# A nanobody interface on trans-L-3-hydroxyproline dehydratase

The surface covered by the nanobody on trans-L-3-hydroxyproline dehydratase, from Gnathostomata, comprised a helix bearing acidic and basic side chains, a hydrophobic patch where a loop met a strand, and neighbouring loops. All structures and binding outcomes described here were computed, and none was measured experimentally.

Target sequence: MGASQEATQRQAAAPKHAPVRCCSASEETLSCGSHHRPDVIVDVLGFGKIKVDIGYGGAFYAYVSANKFGLDVCSSKTRDLVDAASAVTEAVKAQVKLHHPDSEDLAFLYGTILTDGNDAFSEEPTANICVFADAQVDRSPTGSGVTGRIALQYHKGLIQLNQTRTFKSGTTDSLFTGKAVKETICGDFKAVTVEVSGQAYYTGTAHFVFENEDMLKNGFFLK

Starting nanobody (VHH): EVQLVESGGGVVQPGGSLRLSCAASGFTVSNTTMYWYRQAAGIERELIASIFRGGSTYYVDSVKGRFTISRDNSENTMYLQMNSLRAEDTGLYYCTARVFEGDSYYSASGVDYWGQGTLVTVSS

A model of the two together, with the target as the first chain:
């Protein structure tokens, strides 16, 4: 029974953006999320043994609270948050073997999401910062990151199906919502279908060369 | 070549103070995350404090409120001010730095450098 492929994620990820974008439009996606490796202990240089969760929502991320590093995702300097997240990424890559049911080429850690530690359900947004690839900071809460985090929270019994949770970027305050809508199987892993909604920003033809500031660019935000 | 040289260790009575220094060469202290580790006899080396490039600091619970990590960019030196010393603070203190080449955090993964250590003895 092991080779079941979750087709919902691929079909939900297929919407192409041919039409004109709208500044007030919400983007909704359905993706398969899995709690792959919760509660993994890694030895992080400069911080000792740190417990992280590894989740999948289209990419593998390590999840850990920034307070383990004496940092706050909303108020600490981005440079320091990036350094802590990068140390976690390197530790996980060196110490944890990942498995992807569809391909070993996809079995790699894409990045680390530092959280505010608020994993139990609350009406208040939970904040995070995603540091991926070459230490780039996502300007959004990161849709695949939200997907994986919802799957982790559901696995741990911290949220229920159809319970909507709000996620906030620690750097931009932008908001996504995430909701586990049903149980499913992703490869060999128990998983959930996750609906993620966020706002799309209008970037039209005259896109505001003067209004199109750093928050719309990819890359580092240094405070 | 990168070098880290600790100094300031010595013998002190409980309740006393010491200031450790870590003189760096081959890189700029303000451009790296730096750490203090300690090793007591028969025990694994343990982290005690860190200072990030942006100036944020981290302390393990056993030293919070008693130890202060800082750096002086003009002297290219990191410090550890240790107050209210206890017998369990006895050990060999190392400074450590992760030094990156260029601006990329991932392309080189950083290289970790260790000093030789300076001994702190808190005698009852």
């Amino acid at each position: 029974m092991g080779a079941s492929q979750e087709a919902t994620q691929r079909q939900a990820a297929a919407p192409k953006h041919a039409p004109v974008r709208c500044c007030s439009a919400s983007e909704e996606t359905l993706s398969c999320g899995s709690h792959h490796r919760p509660d993994v202990i890694v030895d992080v240089l400069g911080f000792g043994k740190i417990k992280v969760d590894i989740g999948y929502g289209g990419a593998f991320y390590a999840y850990v609270s920034a307070n383990k590093f004496g940092l706050d995702v909303c108020s600490s300097k981005t440079r320091d948050l990036v350094d802590a997240a990068s140390a976690v990424t390197e530790a996980v890559k060196a110490q944890v073997k990942l498995h992807h049911p569809d391909s070993e080429d996809l079995a790699f850690l894409y990045g680390t999401i530092l959280t505010d530690g608020n994993d139990a359900f609350s009406e208040e947004p939970t904040a995070n910062i995603c540091v991926f690839a070459d230490a780039q900071v996502d300007r959004s809460p990161t849709g695949s990151g939200v997907t994986g985090r919802i799957a982790l929270q559901y696995h741990k019994g911290l949220i229920q199906l159809n319970q909507t949770r709000t996620f906030k970027s620690g750097t931009t305050d932008s908001l996504f919502t995430g909701k586990a809508v049903k149980e499913t199987i992703c490869g060999d892993f128990k998983a959930v279908t996750v609906e993620v909604s966020g706002q799309a920003y209008y970037t039209g033809t005259a896109h505001f060369v003067f209004e199109n500031e750093d928050m719309l660019k990819n890359g580092f935000f240094l405070k | 070549e990168v070098q880290l040289v600790e100094s300031g260790g010595g013998v002190v009575q409980p309740g006393g103070s010491l200031r450790l220094s870590c003189a760096a060469s081959g890189f700029t202290v303000s451009n790296t995350t730096m750490y203090w580790y300690r090793q007591a006899a028969g025990i694994e080396r343990e982290l005690i404090a860190s200072i990030f490039r942006g100036g944020s600091t981290y302390y393990v619970d056993s030293v919070k409120g008693r130890f202060t990590i800082s750096r002086d960019n003009s002297e290219n030196t990191m410090y550890l001010q240790m107050n209210s010393l206890r017998a369990e603070d006895t050990g060999l203190y190392y400074c450590t730095a992760r030094v990156f080449e260029g601006d990329s955090y991932y392309s080189a993964s950083g290289v970790d450098y260790w000093g030789q250590g300076t001994l702190v003895t808190v005698s009852s």

Residues are numbered sequentially along each chain, without an antibody numbering scheme. Initially, the binder's CDR2 lay against target Asp80 and Asp83 on the helix, its framework met target Gly46 and Phe47, and CDR3 reached target Leu45 and the loop around Ala133. Each variant was built from and compared with the reference, the best design up to that point.

## Contacts along the helix and flanking loops

The first variant combined p.Arg53Ser and p.Ser56Asp in CDR2 and ranked far worse than the starting design. Binder Arg53 had rested against target Arg79 and formed a salt bridge with Asp83, while binder Ser56 had hydrogen-bonded to target Asp80 through both backbone and side chain. The variant could not be placed reliably. Losing the salt bridge and bringing a carboxylate beside Asp80 were both plausible causes, but their effects were not separated.

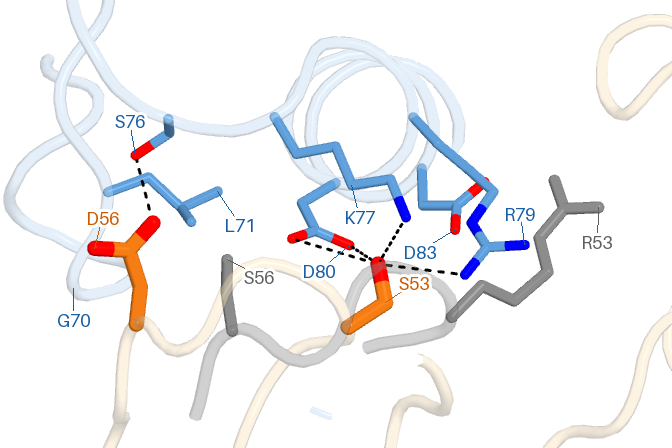
Close-up of p.Arg53Ser and p.Ser56Asp, with old side chains in gray, new ones in orange and target residues, including Arg79, Asp80 and Asp83, in blue. Each close-up shows one of several predicted models, with close polar atoms joined by dashes; the text follows the consensus of the predictions, so the two can differ.

Pairing p.Thr33Asn in CDR1 with p.Arg53Glu was predicted to impair binding severely. Both original residues had engaged target Asp83, the threonine through a hydrogen bond. No dependable complex emerged. Glutamate probably turned attraction to Asp83 into repulsion, although the asparagine may also have contributed.

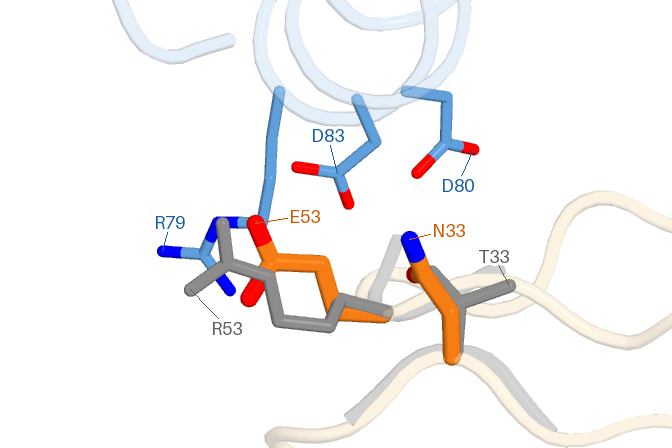
The p.Thr33Asn and p.Arg53Glu variant laid onto the earlier pose, beside target Arg79, Asp80 and Asp83.

In CDR3, p.Tyr106Asn left the ranking essentially unchanged and was not retained. The tyrosine had lain against target Thr89, Ala133 and Asp134, whereas asparagine only grazed Ala135. The ring's contacts therefore appeared to contribute little.

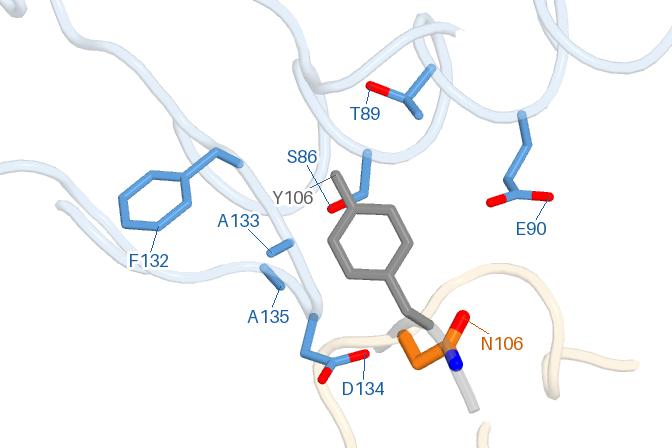
The p.Tyr106Asn site with target Thr89, Ala133, Asp134 and Ala135.

The CDR2 variant p.Ser56Arg was far inferior by the score. It replaced the small hydroxyl-bearing partner of target Asp80, and its binding geometry was uncertain. Although arginine complements aspartate in charge, it was probably too long to reproduce serine's close hydrogen bonding.

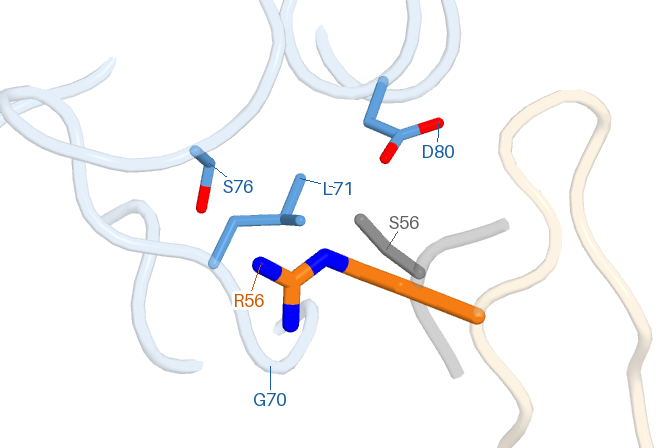
The p.Ser56Arg site with target Leu71, Ser76 and Asp80.

Nearby, p.Gly54Asn ranked far worse than the reference. The backbone of binder Gly54 had hydrogen-bonded to target Lys77 and Asp80, but no trustworthy contacts could be assigned to the asparagine. Glycine permits close approach and unusual backbone angles, either of which a side chain might have prevented.

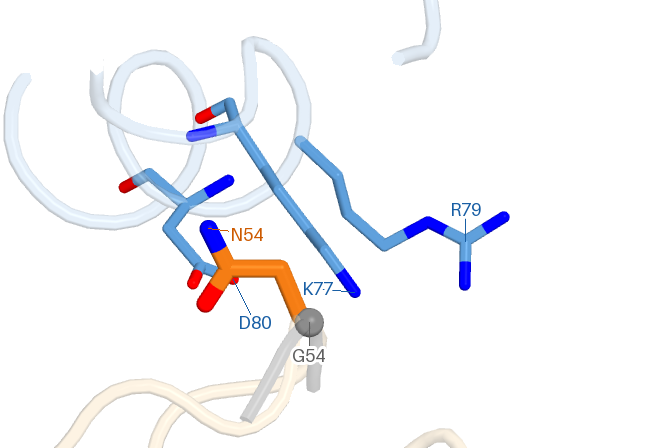
The p.Gly54Asn variant superimposed on the earlier pose, with target Lys77, Arg79 and Asp80.

## The hydrophobic patch and surrounding binder loops

The CDR2 mutation p.Tyr58Gln was predicted to impair binding. Binder Tyr58 had leaned on target Phe47 and Phe69, and the variant's position on the target was unresolved. A flexible, polar amide was presumably a poor substitute for a broad ring against these aromatic residues.

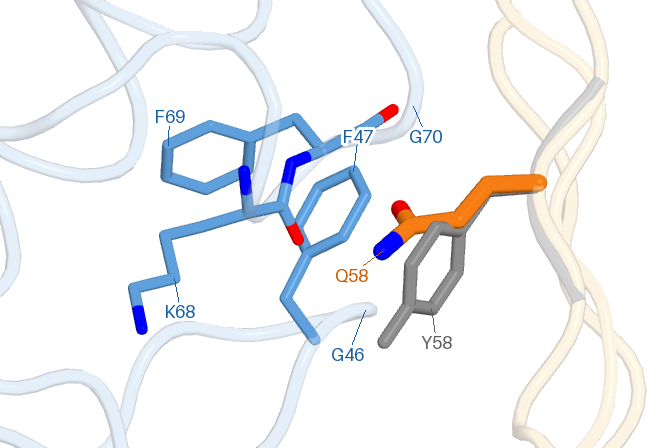
The p.Tyr58Gln variant laid onto the earlier pose, near target Phe47, Phe69 and Gly70.

With p.Thr32Ala in CDR1, the design ranked better and became the reference. Neither threonine nor alanine made persistent contact with the target. Elsewhere, binder Tyr35 gained contact with target Leu45, and binder Tyr105 gained target Arg79 while losing Ala135. An indirect effect on loop conformation was possible, but the contacts did not clearly explain the gain.

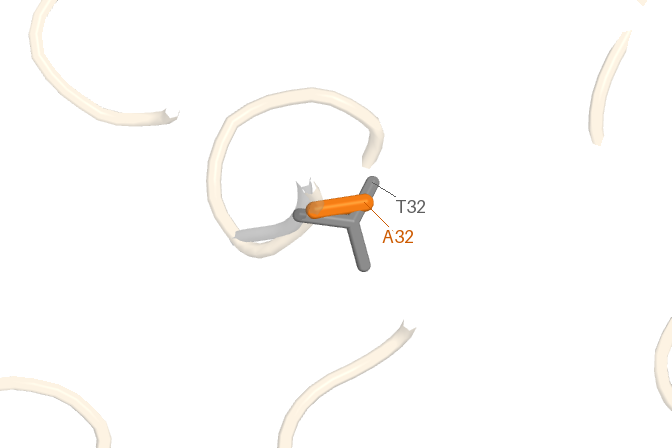
The p.Thr32Ala site, with no target residue close enough to be drawn.

On this Ala32 background, p.Phe52Ile in CDR2 was markedly inferior by the score. Binder Phe52 had spanned target Phe47 and Leu71 and the helix residues Asp80, Asp83 and Ala84. The variant yielded no credible arrangement, suggesting that a shorter, β-branched side chain could not bridge these surfaces.

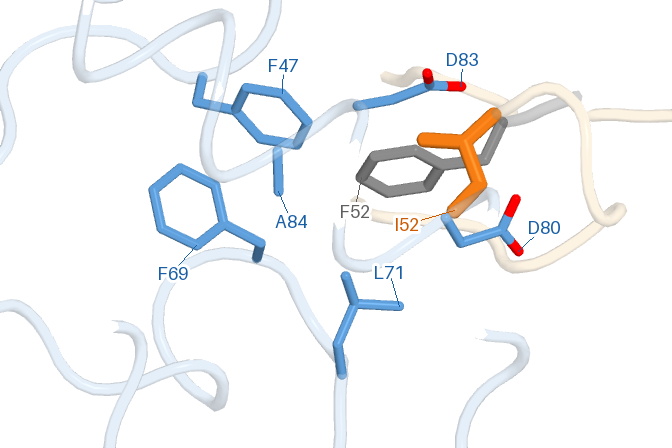
The p.Phe52Ile variant overlaid on the earlier pose, among target Phe47, Leu71, Asp80 and Ala84.

At the same position, p.Phe52Leu ranked far worse. Its placement was also uncertain. Leucine is hydrophobic without being β-branched, so the loss of the ring's reach and flat face explained both results better than branching did.

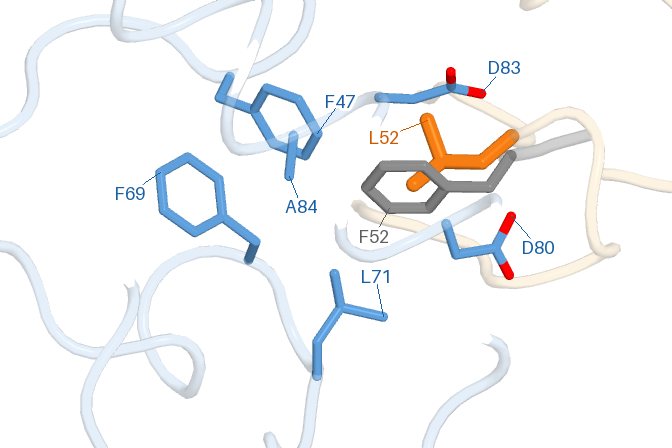
The p.Phe52Leu site with target Phe47, Leu71, Asp80 and Ala84.

Introducing p.Phe52Glu was predicted to impair binding greatly. The complex could not be modelled with confidence. Beyond removing the ring, the mutation would probably have buried a negative charge near target Asp80 and Asp83.

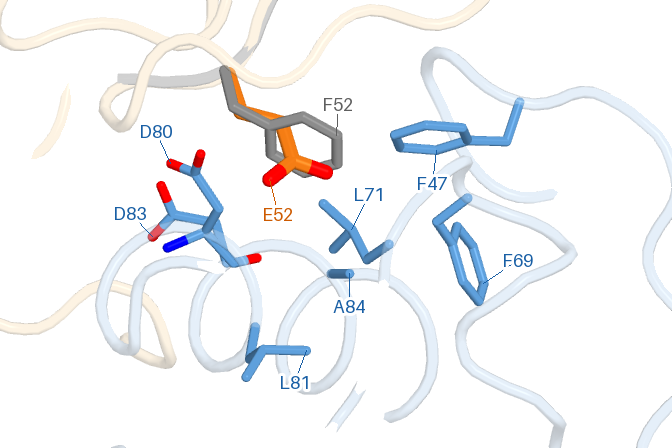
The p.Phe52Glu variant laid onto the earlier pose, with target Phe47, Asp80 and Asp83.

Together, the CDR3 mutations p.Ser104Asp and p.Tyr105Gln scored about level with the reference and were not carried forward. Binder Ser104 had lacked a stable partner, and Tyr105 had rested on target Arg79. Both replacements merely brushed Arg79, while binder Ser50 gained contact with target Phe47. The tyrosine seemed dispensable, although opposing effects could have cancelled.

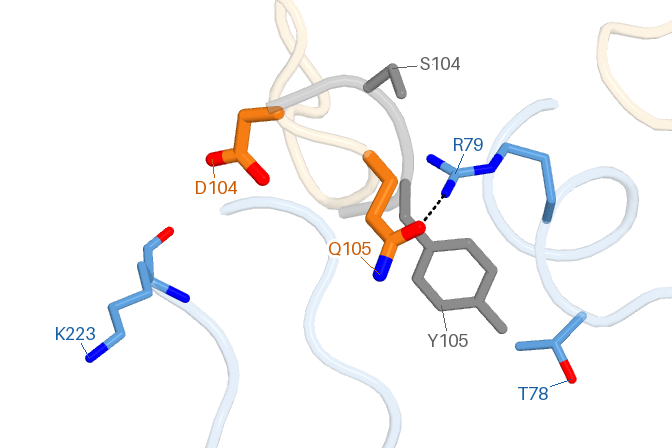
The p.Ser104Asp and p.Tyr105Gln sites with target Thr78, Arg79 and Lys223.

A variant carrying p.Phe52Lys in CDR2 and p.Phe100Lys in CDR3 ranked far worse. Binder Phe100 had made only marginal contact with target Asp83, and neither lysine could be located reliably. Given the earlier single mutations, loss of the Phe52 ring was the likelier cause, and positive charge near the aspartates apparently did not compensate.

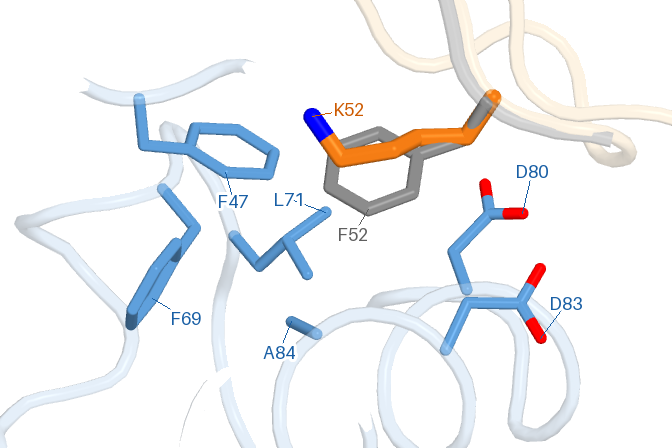
The p.Phe52Lys site, with the variant superimposed on the earlier pose, near target Phe47, Asp80 and Asp83.

The mutation p.Phe52Tyr was predicted to improve binding and joined Ala32 in the reference. Tyrosine preserved the contacts with target Phe47, Leu71 and Asp80, gave up those with Asp83 and Ala84, and added a hydrogen bond to the backbone of Phe69. The benefit probably came from keeping the ring while offering a hydroxyl to a main-chain partner.

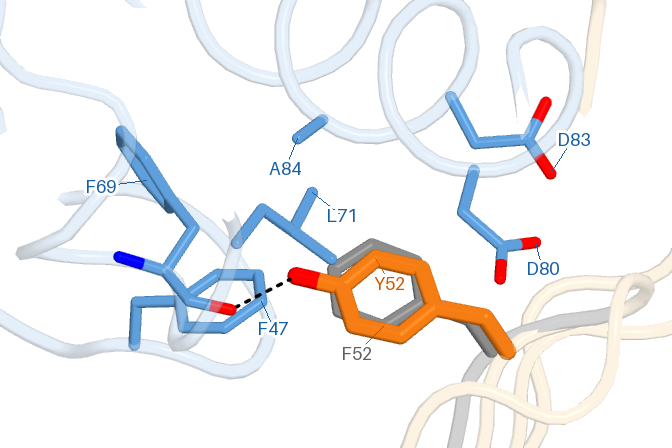
The p.Phe52Tyr site with target Phe47, Phe69, Leu71 and Asp80.

Against this reference, p.Tyr58Ser was inferior by the score. Binder Tyr58 had covered target Phe47, Phe69 and Gly70, whereas serine scarcely reached Phe69 and Gly70. Other contacts shifted: a salt bridge from binder Arg98 to target Glu90 was among those lost, while binder Phe100 settled against target Asp83. As with glutamine, reduced hydrophobic coverage was a likely cause.

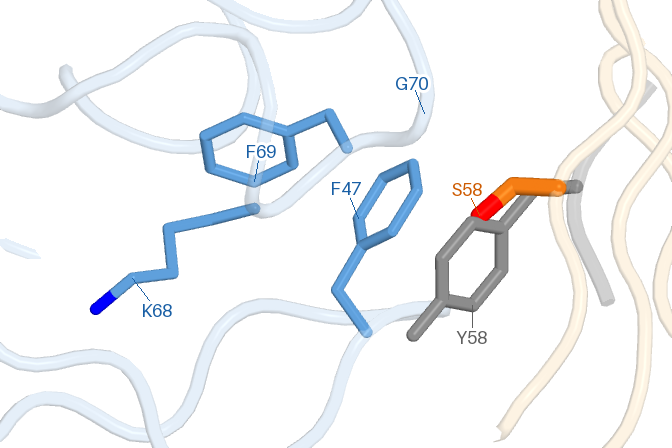
The p.Tyr58Ser site with target Phe47, Phe69 and Gly70.

## The helix and the edges of the site

In CDR2, p.Ser56His ranked far worse. The serine had remained hydrogen-bonded to target Asp80, but the histidine variant had no well-defined binding mode. As with arginine, the larger side chain probably crowded this close contact.

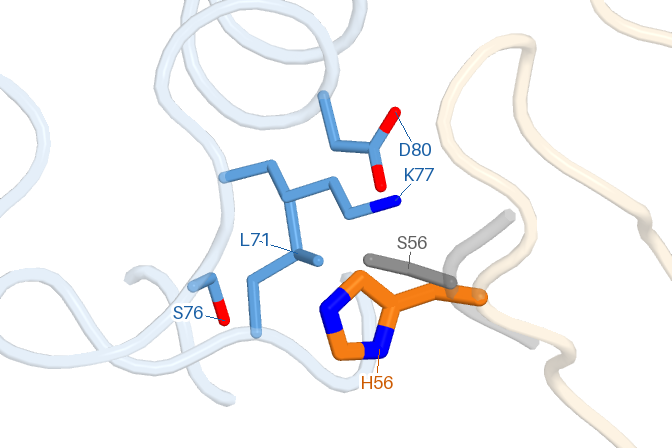
The p.Ser56His site with target Leu71, Lys77 and Asp80.

Combining p.Ala108Ile and p.Asp112Gln in CDR3 was predicted to improve binding greatly, and both were retained. Binder Ala108 had only skimmed target Arg79, Ser86, Glu90 and Ala135, whereas isoleucine sat against Ser86 and Ala135. Binder Gln112 kept the aspartate's contact with target Leu45 and added a hydrogen bond to the Gly46 backbone. Binder Arg98 also gained contact with target Leu45 and a hydrogen bond to the Asp83 backbone, while packing around target Gly46 and Phe47 was redistributed. Better filling by isoleucine and glutamine's ability to donate a hydrogen bond were both plausible contributors, but neither mutation was tested alone.

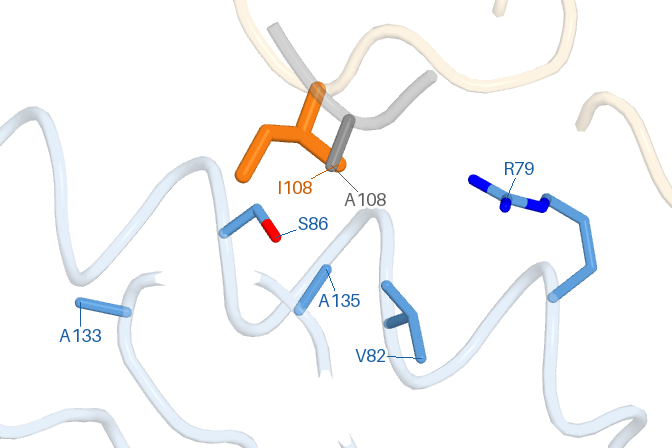
The p.Ala108Ile site with target Val82, Ser86 and Ala135.

## The whole interface

The best design carried p.Thr32Ala, p.Phe52Tyr, p.Ala108Ile and p.Asp112Gln. It ranked far better than the starting nanobody, and its interface was predicted with confidence.

Final nanobody: EVQLVESGGGVVQPGGSLRLSCAASGFTVSNATMYWYRQAAGIERELIASIYRGGSTYYVDSVKGRFTISRDNSENTMYLQMNSLRAEDTGLYYCTARVFEGDSYYSISGVQYWGQGTLVTVSS

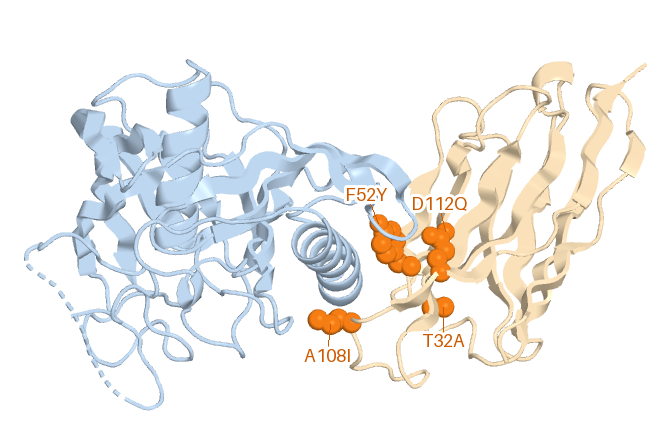
The final complex, with the target in pale blue, the binder in pale orange and side chains that differ from the start as orange spheres.

The predictions favored an interface carried largely by CDR2. Binder position 52 called for an aromatic ring between target Phe47, Leu71 and the helix, preferably tyrosine, which also bonded to the Phe69 backbone. Tyrosine was likewise preferred to smaller polar residues at binder position 58. Compact Gly54 and Ser56 suited target Asp80, and binder Arg53 appeared to suit Asp83, although it was changed only in paired mutations.

Beyond CDR2, the predictions favored alanine at binder position 32 and the combination of hydrophobic Ile108 with neutral, polar Gln112, while framework Tyr37 kept its hydrogen bond to target Gly46. Binder positions 104 to 106 tolerated the mutations tried. The changes to avoid, by these predictions, were loss of the ring at binder positions 52 or 58, added bulk at 54 or 56, and acidic side chains facing the target's helical aspartates.